How can a binder grip a surface where acidic, basic and hydrophobic side chains lie close together? Charges need partners when they leave water, while nonpolar groups need a close fit. This is the problem posed by a DUF427 domain-containing protein from Methanosarcinaceae, and the binder facing it is a nanobody. All structures and outcomes here are computed, and none has been checked by experiment.

Target: MCNVRLSWKIKWNNALLGKTKDFVFLDRIKYFLRDDLNMEYLKENDHHTTDDRGQIKYYDIVVDGKVYKNGAWSYMDYQTYSKDYSNYIAFDEDVYMST

Starting nanobody: QLQLVESGGGLVQPGGSLRLSCAASGFTFSKYAMAWVRQPHGKGLEYIATIFPEPDDTWYSDSVKGRFTISRDNAKNTLYLQMNSLKPEDTAMYYCARLRREGPSYYLFYKGQGTQVTVSS

A model of the two together, with the target as the first chain:
């Protein structure tokens, strides 16, 4: 019996930001390992917010001179015994995602 | 032109039921979190129910949990709110809303003109 998992493609402004089968859910949002992403498109900015899990840092997505301000984010110091979520990146809802 | 048009409001007795509908246009409906918010006369907005695009999941405020059901039909670009066991304190203007996300948090992006729900003997 074959159980095929499809890769998620993450795109914005005609650029492939990542393609991977692997993600984790946290509160209904997909988080992807930064090592699975094309980080050259992500530029960390100085915008930070805070929630119950701690500080959140943001990235602009920059493709061909176009900028999606705060288009991605990551928790700075949220860890469980099994995962360091600071190594994961989530994307804003206007970033395209599909299998 | 983004539009959200609510319907289905009216006068109902305590314990009664109503079903609200919201016709959406001008955006890819299935992509976004949608919500119902309400505003009692002279008071602020209260978020009461949210439906997320994926995974297919919902959130309810404690004030309506167990009595109201949010749903969506992506083929018809329509959001619904089934309201059961209505109470006088449910009297409010009810708005269909599209949400936006900043990081892990959602906020109101656009709401329609609303439909009045009045629960009175």
């Amino acid at each position: 019996m074959c159980n095929v998992r499809l890769s998620w493609k993450i795109k914005w402004n005609n650029a492939l930001l990542g393609k991977t089968k692997d993600f984790v859910f946290l509160d209904r949002i997909k988080y992807f390992l930064r090592d699975d992403l094309n980080m050259e498109y992500l530029k960390e900015n100085d915008h930070h917010t805070t929630d119950d899990r701690g500080q959140i840092k943001y990235y602009d997505i920059v493709v061909d001179g176009k900028v999606y301000k705060n288009g991605a984010w990551s928790y700075m110091d949220y860890q469980t015994y099994s995962k360091d979520y600071s190594n994961y990146i989530a994307f804003d809802e206007d970033v395209y995602m599909s299998t | 032109q983004l539009q959200l048009v609510e319907s289905g409001g009216g006068l109902v007795q305590p314990g009664g039921s109503l079903r609200l509908s919201c016709a959406a246009s001008g955006f890819t409906f299935s992509k976004y979190a949608m919500a119902w918010v309400r505003q009692p006369h002279g008071k602020g907005l209260e978020y009461i129910a949210t439906i997320f695009p994926e995974p297919d999941d919902t959130w309810y405020s404690d004030s309506v949990k167990g009595r109201f059901t949010i749903s969506r039909d992506n083929a018809k670009n329509t959001l619904y709110l089934q309201m059961n066991s209505l109470k006088p304190e449910d009297t409010a203007m009810y708005y269909c809303a599209r949400l936006r996300r900043e990081g892990p948090s959602y906020y109101l992006f656009y709401k329609g003109q609303g439909t009045q729900v009045t629960v009175s003997s």

Each variant is made from, and compared with, the best design so far, called the reference. Residues belong to the nanobody unless marked as the target's, and numbering is sequential rather than by an antibody scheme.

## Variant 1: R100K

Q: R100 forms salt bridges with target D92 and D94. What does R100K do to affinity?

A: Predicted affinity hardly moves, and the reference stays. Lysine loses both bridges and only grazes target E93, while P55 loses contact with target R28. The bridges appear dispensable here.

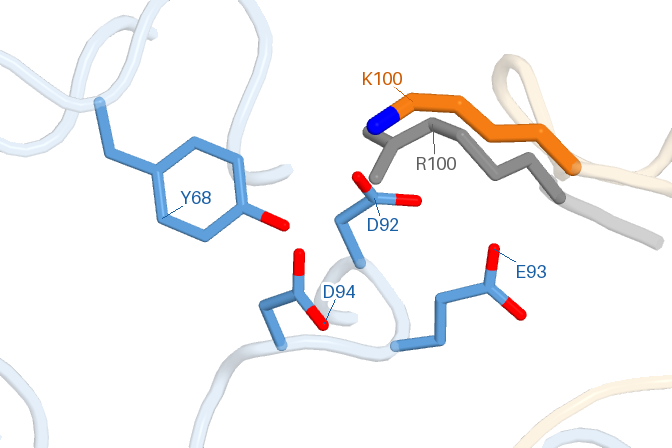
R100K beside target D92, E93 and D94, with the old side chain gray, the new one orange and target residues blue. These views use one predicted model apiece and draw its polar contacts as dashes; some don't hold up in repeat predictions, and the text doesn't count them.

## Variant 2: G103V

Q: G103 lightly touches target I29, Y58 and W73. How does G103V affect the bound state?

A: The modelled complex is greatly destabilised, with no reliable placement of the nanobody. Valine may not fit, or the loop may need a backbone shape that glycine allows.

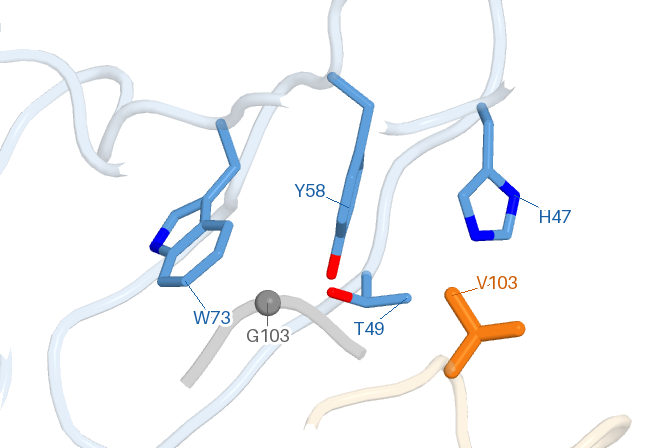
G103V laid onto the reference pose, near target Y58 and W73.

## Variant 3: E102Q, G103E

Q: E102 hydrogen-bonds to target H47, and G103 brushes target I29, Y58 and W73. Would E102Q with G103E help or hurt?

A: They hurt predicted binding badly, leaving no convincing pose. Losing glycine is a plausible cause, though the swaps are not separated.

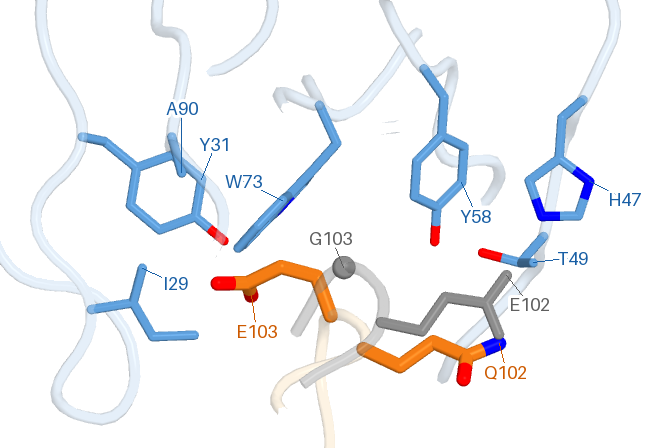
E102Q and G103E laid onto the reference pose, near target H47, Y58 and W73.

## Variant 4: E102N, P104L, Y106K

Q: E102 bonds to target H47, P104 rests against target I56 and W73, and Y106 has no steady partner. Are E102N, P104L and Y106K beneficial together?

A: No, they are predicted to be highly detrimental, and the pose becomes uncertain. Removing proline may loosen the loop, but any of the three could contribute.

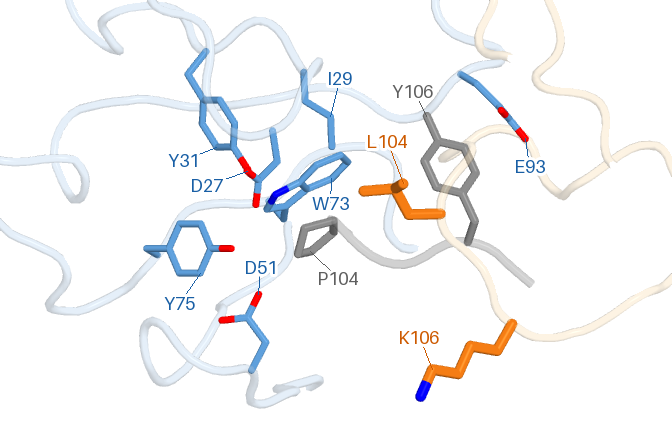
P104L and Y106K laid onto the reference pose, near target I29, W73 and Y75.

## Variant 5: D57Y

Q: D57 lies against target R28 and forms a salt bridge with it. What does D57Y do to affinity?

A: It leaves computed affinity about the same and is not kept. Tyrosine still touches target R28, although the bridge and P55's contact with that arginine disappear. Ring packing may offset the lost charge pair.

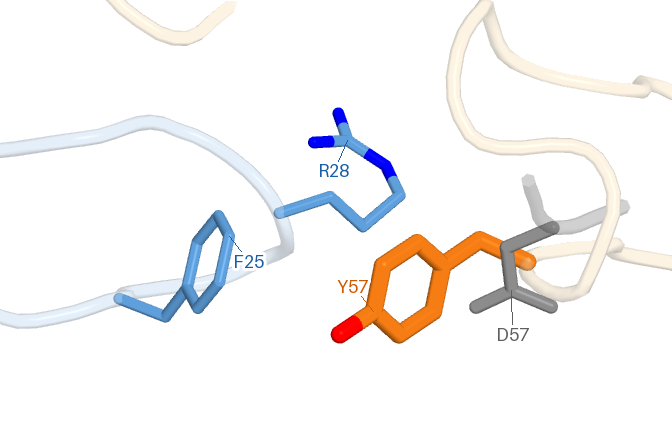
D57Y beside target F25 and R28.

## Variant 6: F52Y, E102K

Q: F52 leans on target R28, and E102 bonds to target H47. How do F52Y and E102K affect the bound state?

A: Its predicted stability is essentially unaltered, so neither is kept. Y52 retains contact with target R28, P55 loses it, and K102 merely skims target D92. The bond to target H47 seems unnecessary, though opposing effects could cancel.

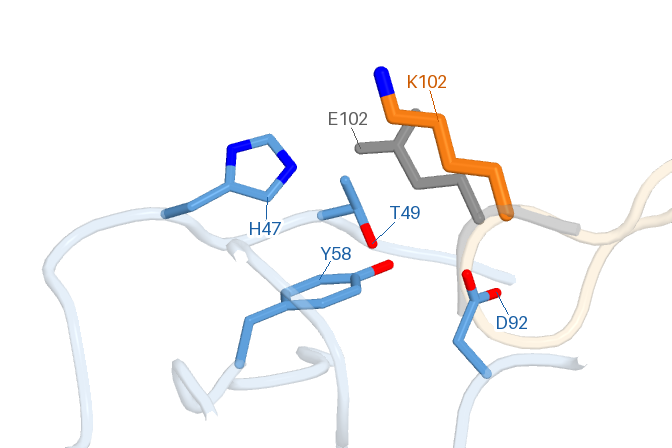
E102K with target H47, T49, Y58 and D92.

## Variant 7: R101G

Q: R101 lies across target I29 and W73 and hydrogen-bonds to the backbone of target F91. Would R101G help or hurt?

A: It severely hurts the modelled interaction, and no dependable pose emerges. Deleting this side chain probably removes an anchor and makes the loop floppier.

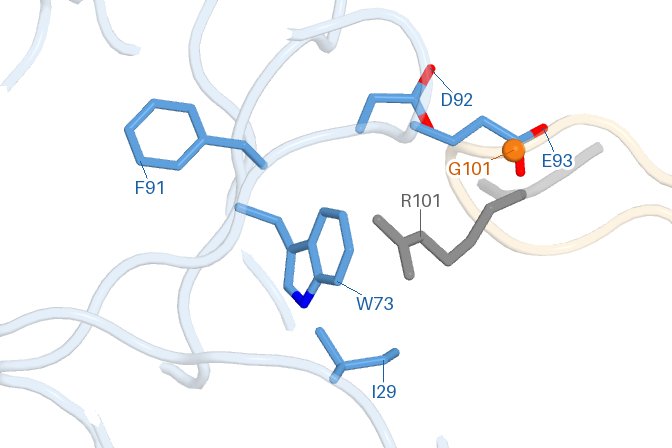
R101G laid onto the reference pose, near target I29, W73 and F91.

## Variant 8: D56N, R98N

Q: Neither D56 nor R98 consistently touches the target. Can D56N with R98N be regarded as beneficial?

A: Yes, predicted binding improves, and this becomes the reference. Neither asparagine makes steady target contact, while P55 leaves target R28 and R100 loses its bridge to target D94. The contacts do not explain the gain.

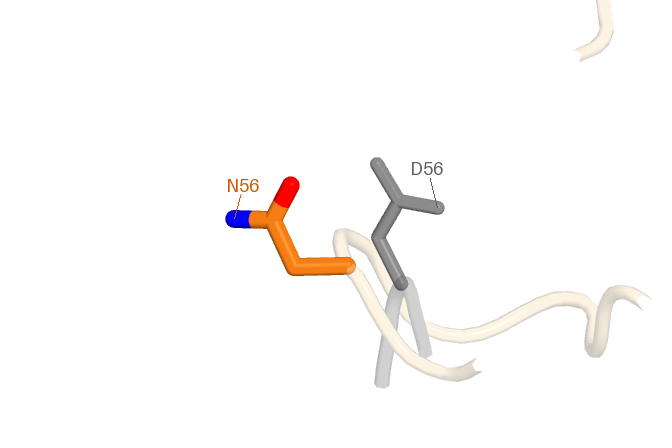
D56N with the old binder laid onto the new pose, and no target residue close enough to draw.

## Variant 9: Y32R, R101Y, E102Y

Q: In this reference, Y32 touches target E93 and hydrogen-bonds to target D94. R101 contacts target I29 and E93, with hydrogen bonds to target F91 and E93. E102 bonds to target H47 and touches target Y58. What do Y32R, R101Y and E102Y do to affinity?

A: They raise predicted affinity, and all three are carried forward. R32 forms salt bridges with target E93 and D94. Y101 spreads over target I29, W73, D92 and E93, keeping its backbone bond to the last, and Y102 bonds to target N70.

Elsewhere, E54 gains contact with target W8 and a bridge to target K30, and P55 meets target F25. K31 loses target D94, and D57 stops packing against target R28. Better charge pairing and broader aromatic contact are likely reasons, but no single swap can take the credit.

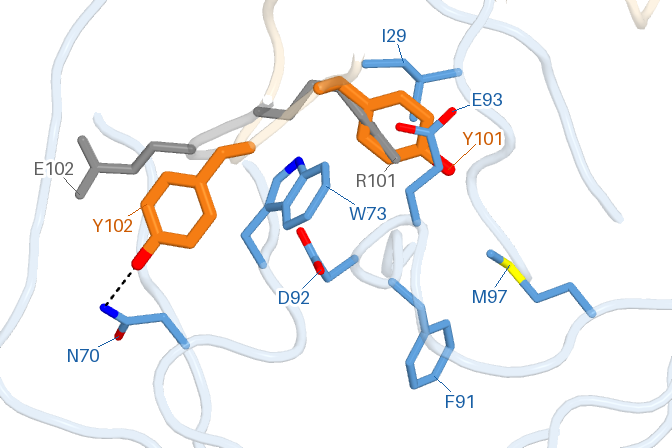
R101Y and E102Y with target I29, N70, W73, D92 and E93.

## Variant 10: P104T

Q: P104 now nestles against target I56, W73 and Y75. How does P104T affect the bound state?

A: The computed complex is strongly destabilised and has no trustworthy pose. Proline's rigid, nonpolar ring probably both shapes the loop and suits this hydrophobic patch better than threonine does.

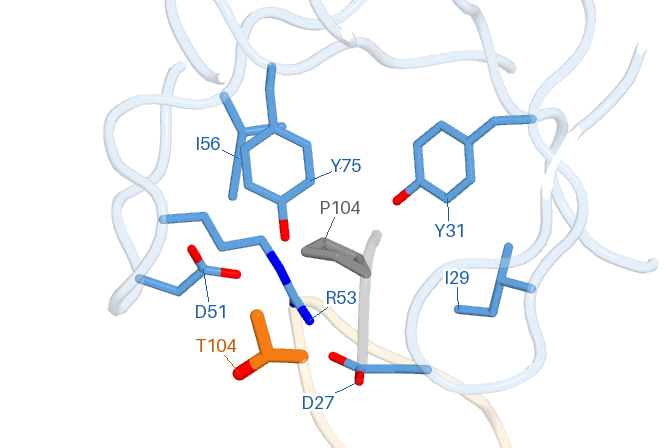
P104T laid onto the reference pose, near target Y31, I56 and Y75.

## Variant 11: R32Y, G103A

Q: R32 pairs with target E93 and D94, while G103 grazes target I29, Y58 and W73. Would R32Y with G103A help or hurt?

A: They hurt greatly in the prediction, leaving the pose unresolved. Y32 is compatible with earlier poses, so suspicion falls on alanine's added methyl group, though the lost bridges may also matter.

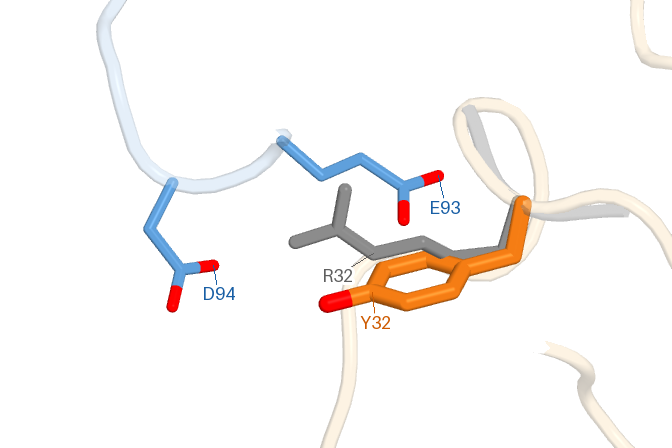
R32Y laid onto the reference pose, beside target E93 and D94.

## Variant 12: F52Y

Q: F52 still leans on target R28. Is F52Y alone beneficial?

A: Yes, modelled engagement improves, making this the reference. Y52 touches the same arginine, and no new contact accounts for the gain. The neutral result in variant 6 may reflect the accompanying E102K or the different background.

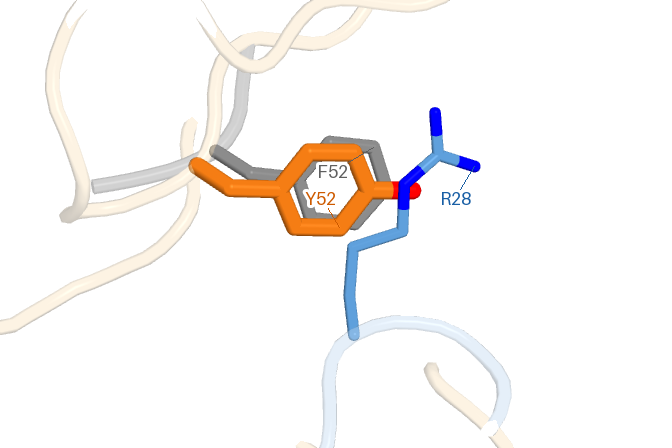
F52Y beside target R28.

## Variant 13: E54D, G103V, P104I

Q: E54 touches target F25 and bridges to target K30. G103 skims target I29, Y58 and W73, and P104 meets target I56, W73 and Y75. What do E54D, G103V and P104I do to affinity?

A: They sharply reduce expected affinity, and the nanobody cannot be placed reliably. Disrupting the glycine and proline probably suffices, so the effect of the shorter acid is unknown.

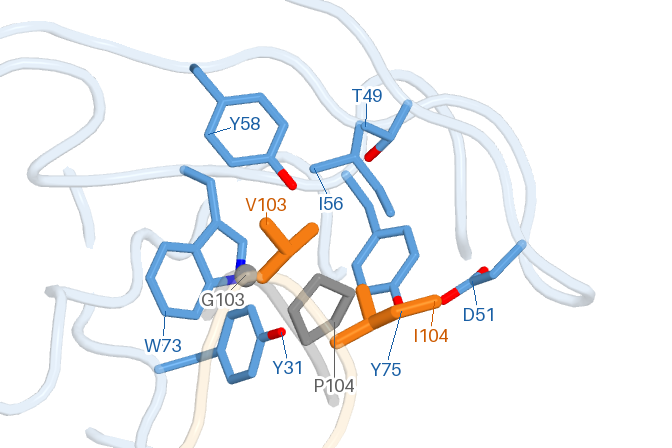
P104I and G103V laid onto the reference pose, near target I56, Y58, W73 and Y75.

## Variant 14: L99P, Y102F

Q: L99 only brushes target E93, and Y102 now only brushes target D92. How do L99P and Y102F affect the bound state?

A: It is predicted to be far less stable, with no clear pose. Such light contacts explain little. Proline may distort the loop's base, although the lost hydroxyl cannot be excluded.

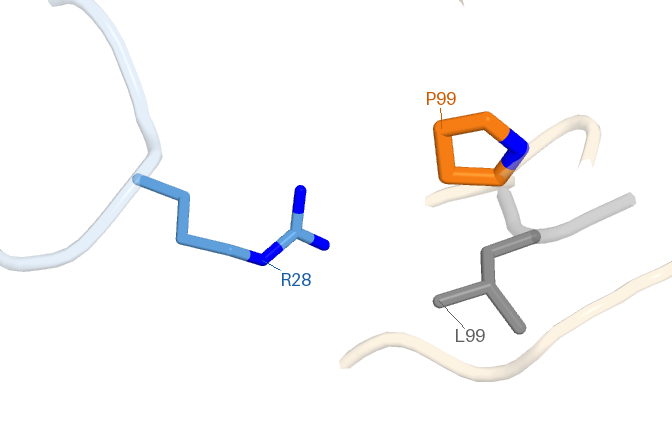
L99P with target R28.

## Variant 15: Y52N, Y101I

Q: Y52 rests on target R28. Y101 covers target I29, W73, D92 and E93 and hydrogen-bonds to target F91 and E93. Would Y52N with Y101I help or hurt?

A: They hurt computed binding severely, and no credible pose remains. The smaller side chains probably cannot replace the flat rings, but which loss matters more is unresolved.

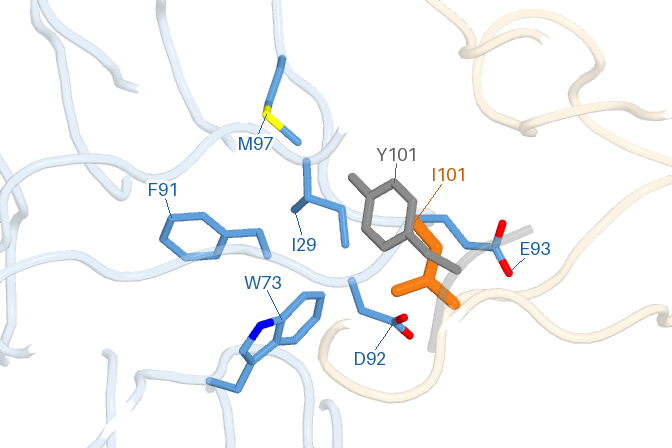
Y101I with target I29, W73, F91, D92 and E93.

## Variant 16: K31R, Y102W

Q: K31 makes glancing contact with target E93, Y96, M97 and S98, as Y102 does with target D92. Are K31R and Y102W beneficial?

A: No, they are predicted to be inconsequential, and the reference stays. R31 grazes target E93 and S98, and W102 grazes target D92. Both positions seem peripheral enough to accept similar side chains.

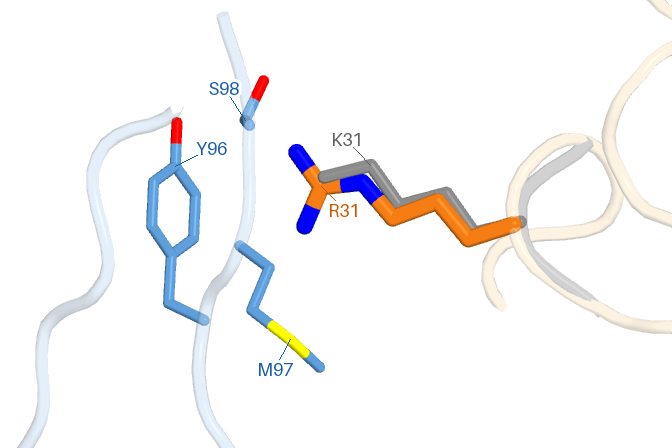
K31R near target Y96, M97 and S98.

## Variant 17: W59Y, G103V, Y106E

Q: W59 skims target R28, and G103 skims target I29, Y58 and W73. Y106 now lies against target R28 and I29, hydrogen-bonding to the arginine's backbone. What do W59Y, G103V and Y106E do to affinity?

A: Predicted affinity falls steeply, without a reliable pose. G103V could account for this, as in variant 2, and losing the Y106 ring may add to it.

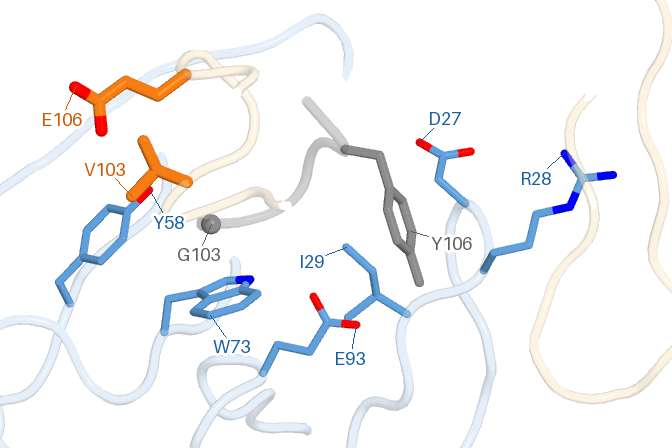
Y106E and G103V laid onto the reference pose, near target R28, I29, Y58 and W73.

## What this target wants

The best design is variant 12, carrying Y32R, F52Y, D56N, R98N, R101Y and E102Y. Its predicted binding is far better than the start's, with moderate confidence in the interface.

Final nanobody: QLQLVESGGGLVQPGGSLRLSCAASGFTFSKRAMAWVRQPHGKGLEYIATIYPEPNDTWYSDSVKGRFTISRDNAKNTLYLQMNSLKPEDTAMYYCANLRYYGPSYYLFYKGQGTQVTVSS

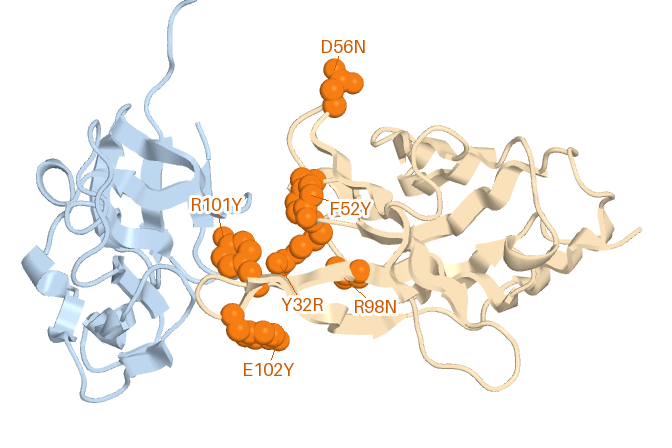
The final complex, with the target pale blue, the binder pale orange and side chains that differ from the start as orange spheres.

The predictions favor a large side chain at binder position 101 that both covers target I29 and W73 and hydrogen-bonds to the backbone of target F91, as tyrosine does here. They also favor glycine at 103 and proline at 104, the latter against target I56, W73 and Y75.

Around this core, the favored design sets R32 and R100 against the target's acidic D92, E93 and D94, and E54 against target K30. Target R28 is met by the rings of Y52 and Y106, the charge of D57 and the backbone of T58. Not every salt bridge appears essential, since those of D57 and R100 can each go at little predicted cost in the starting design. Positions 31 and 102 allow some variety, and the asparagines at 56 and 98 help as a pair for unexplained reasons.

The clearest things to avoid, by these predictions, are stripping the side chain from 101, adding bulk at 103 and replacing P104. Proline at 99 and loss of the rings at 52 or 106 are also suspect, though that evidence comes only from combined swaps.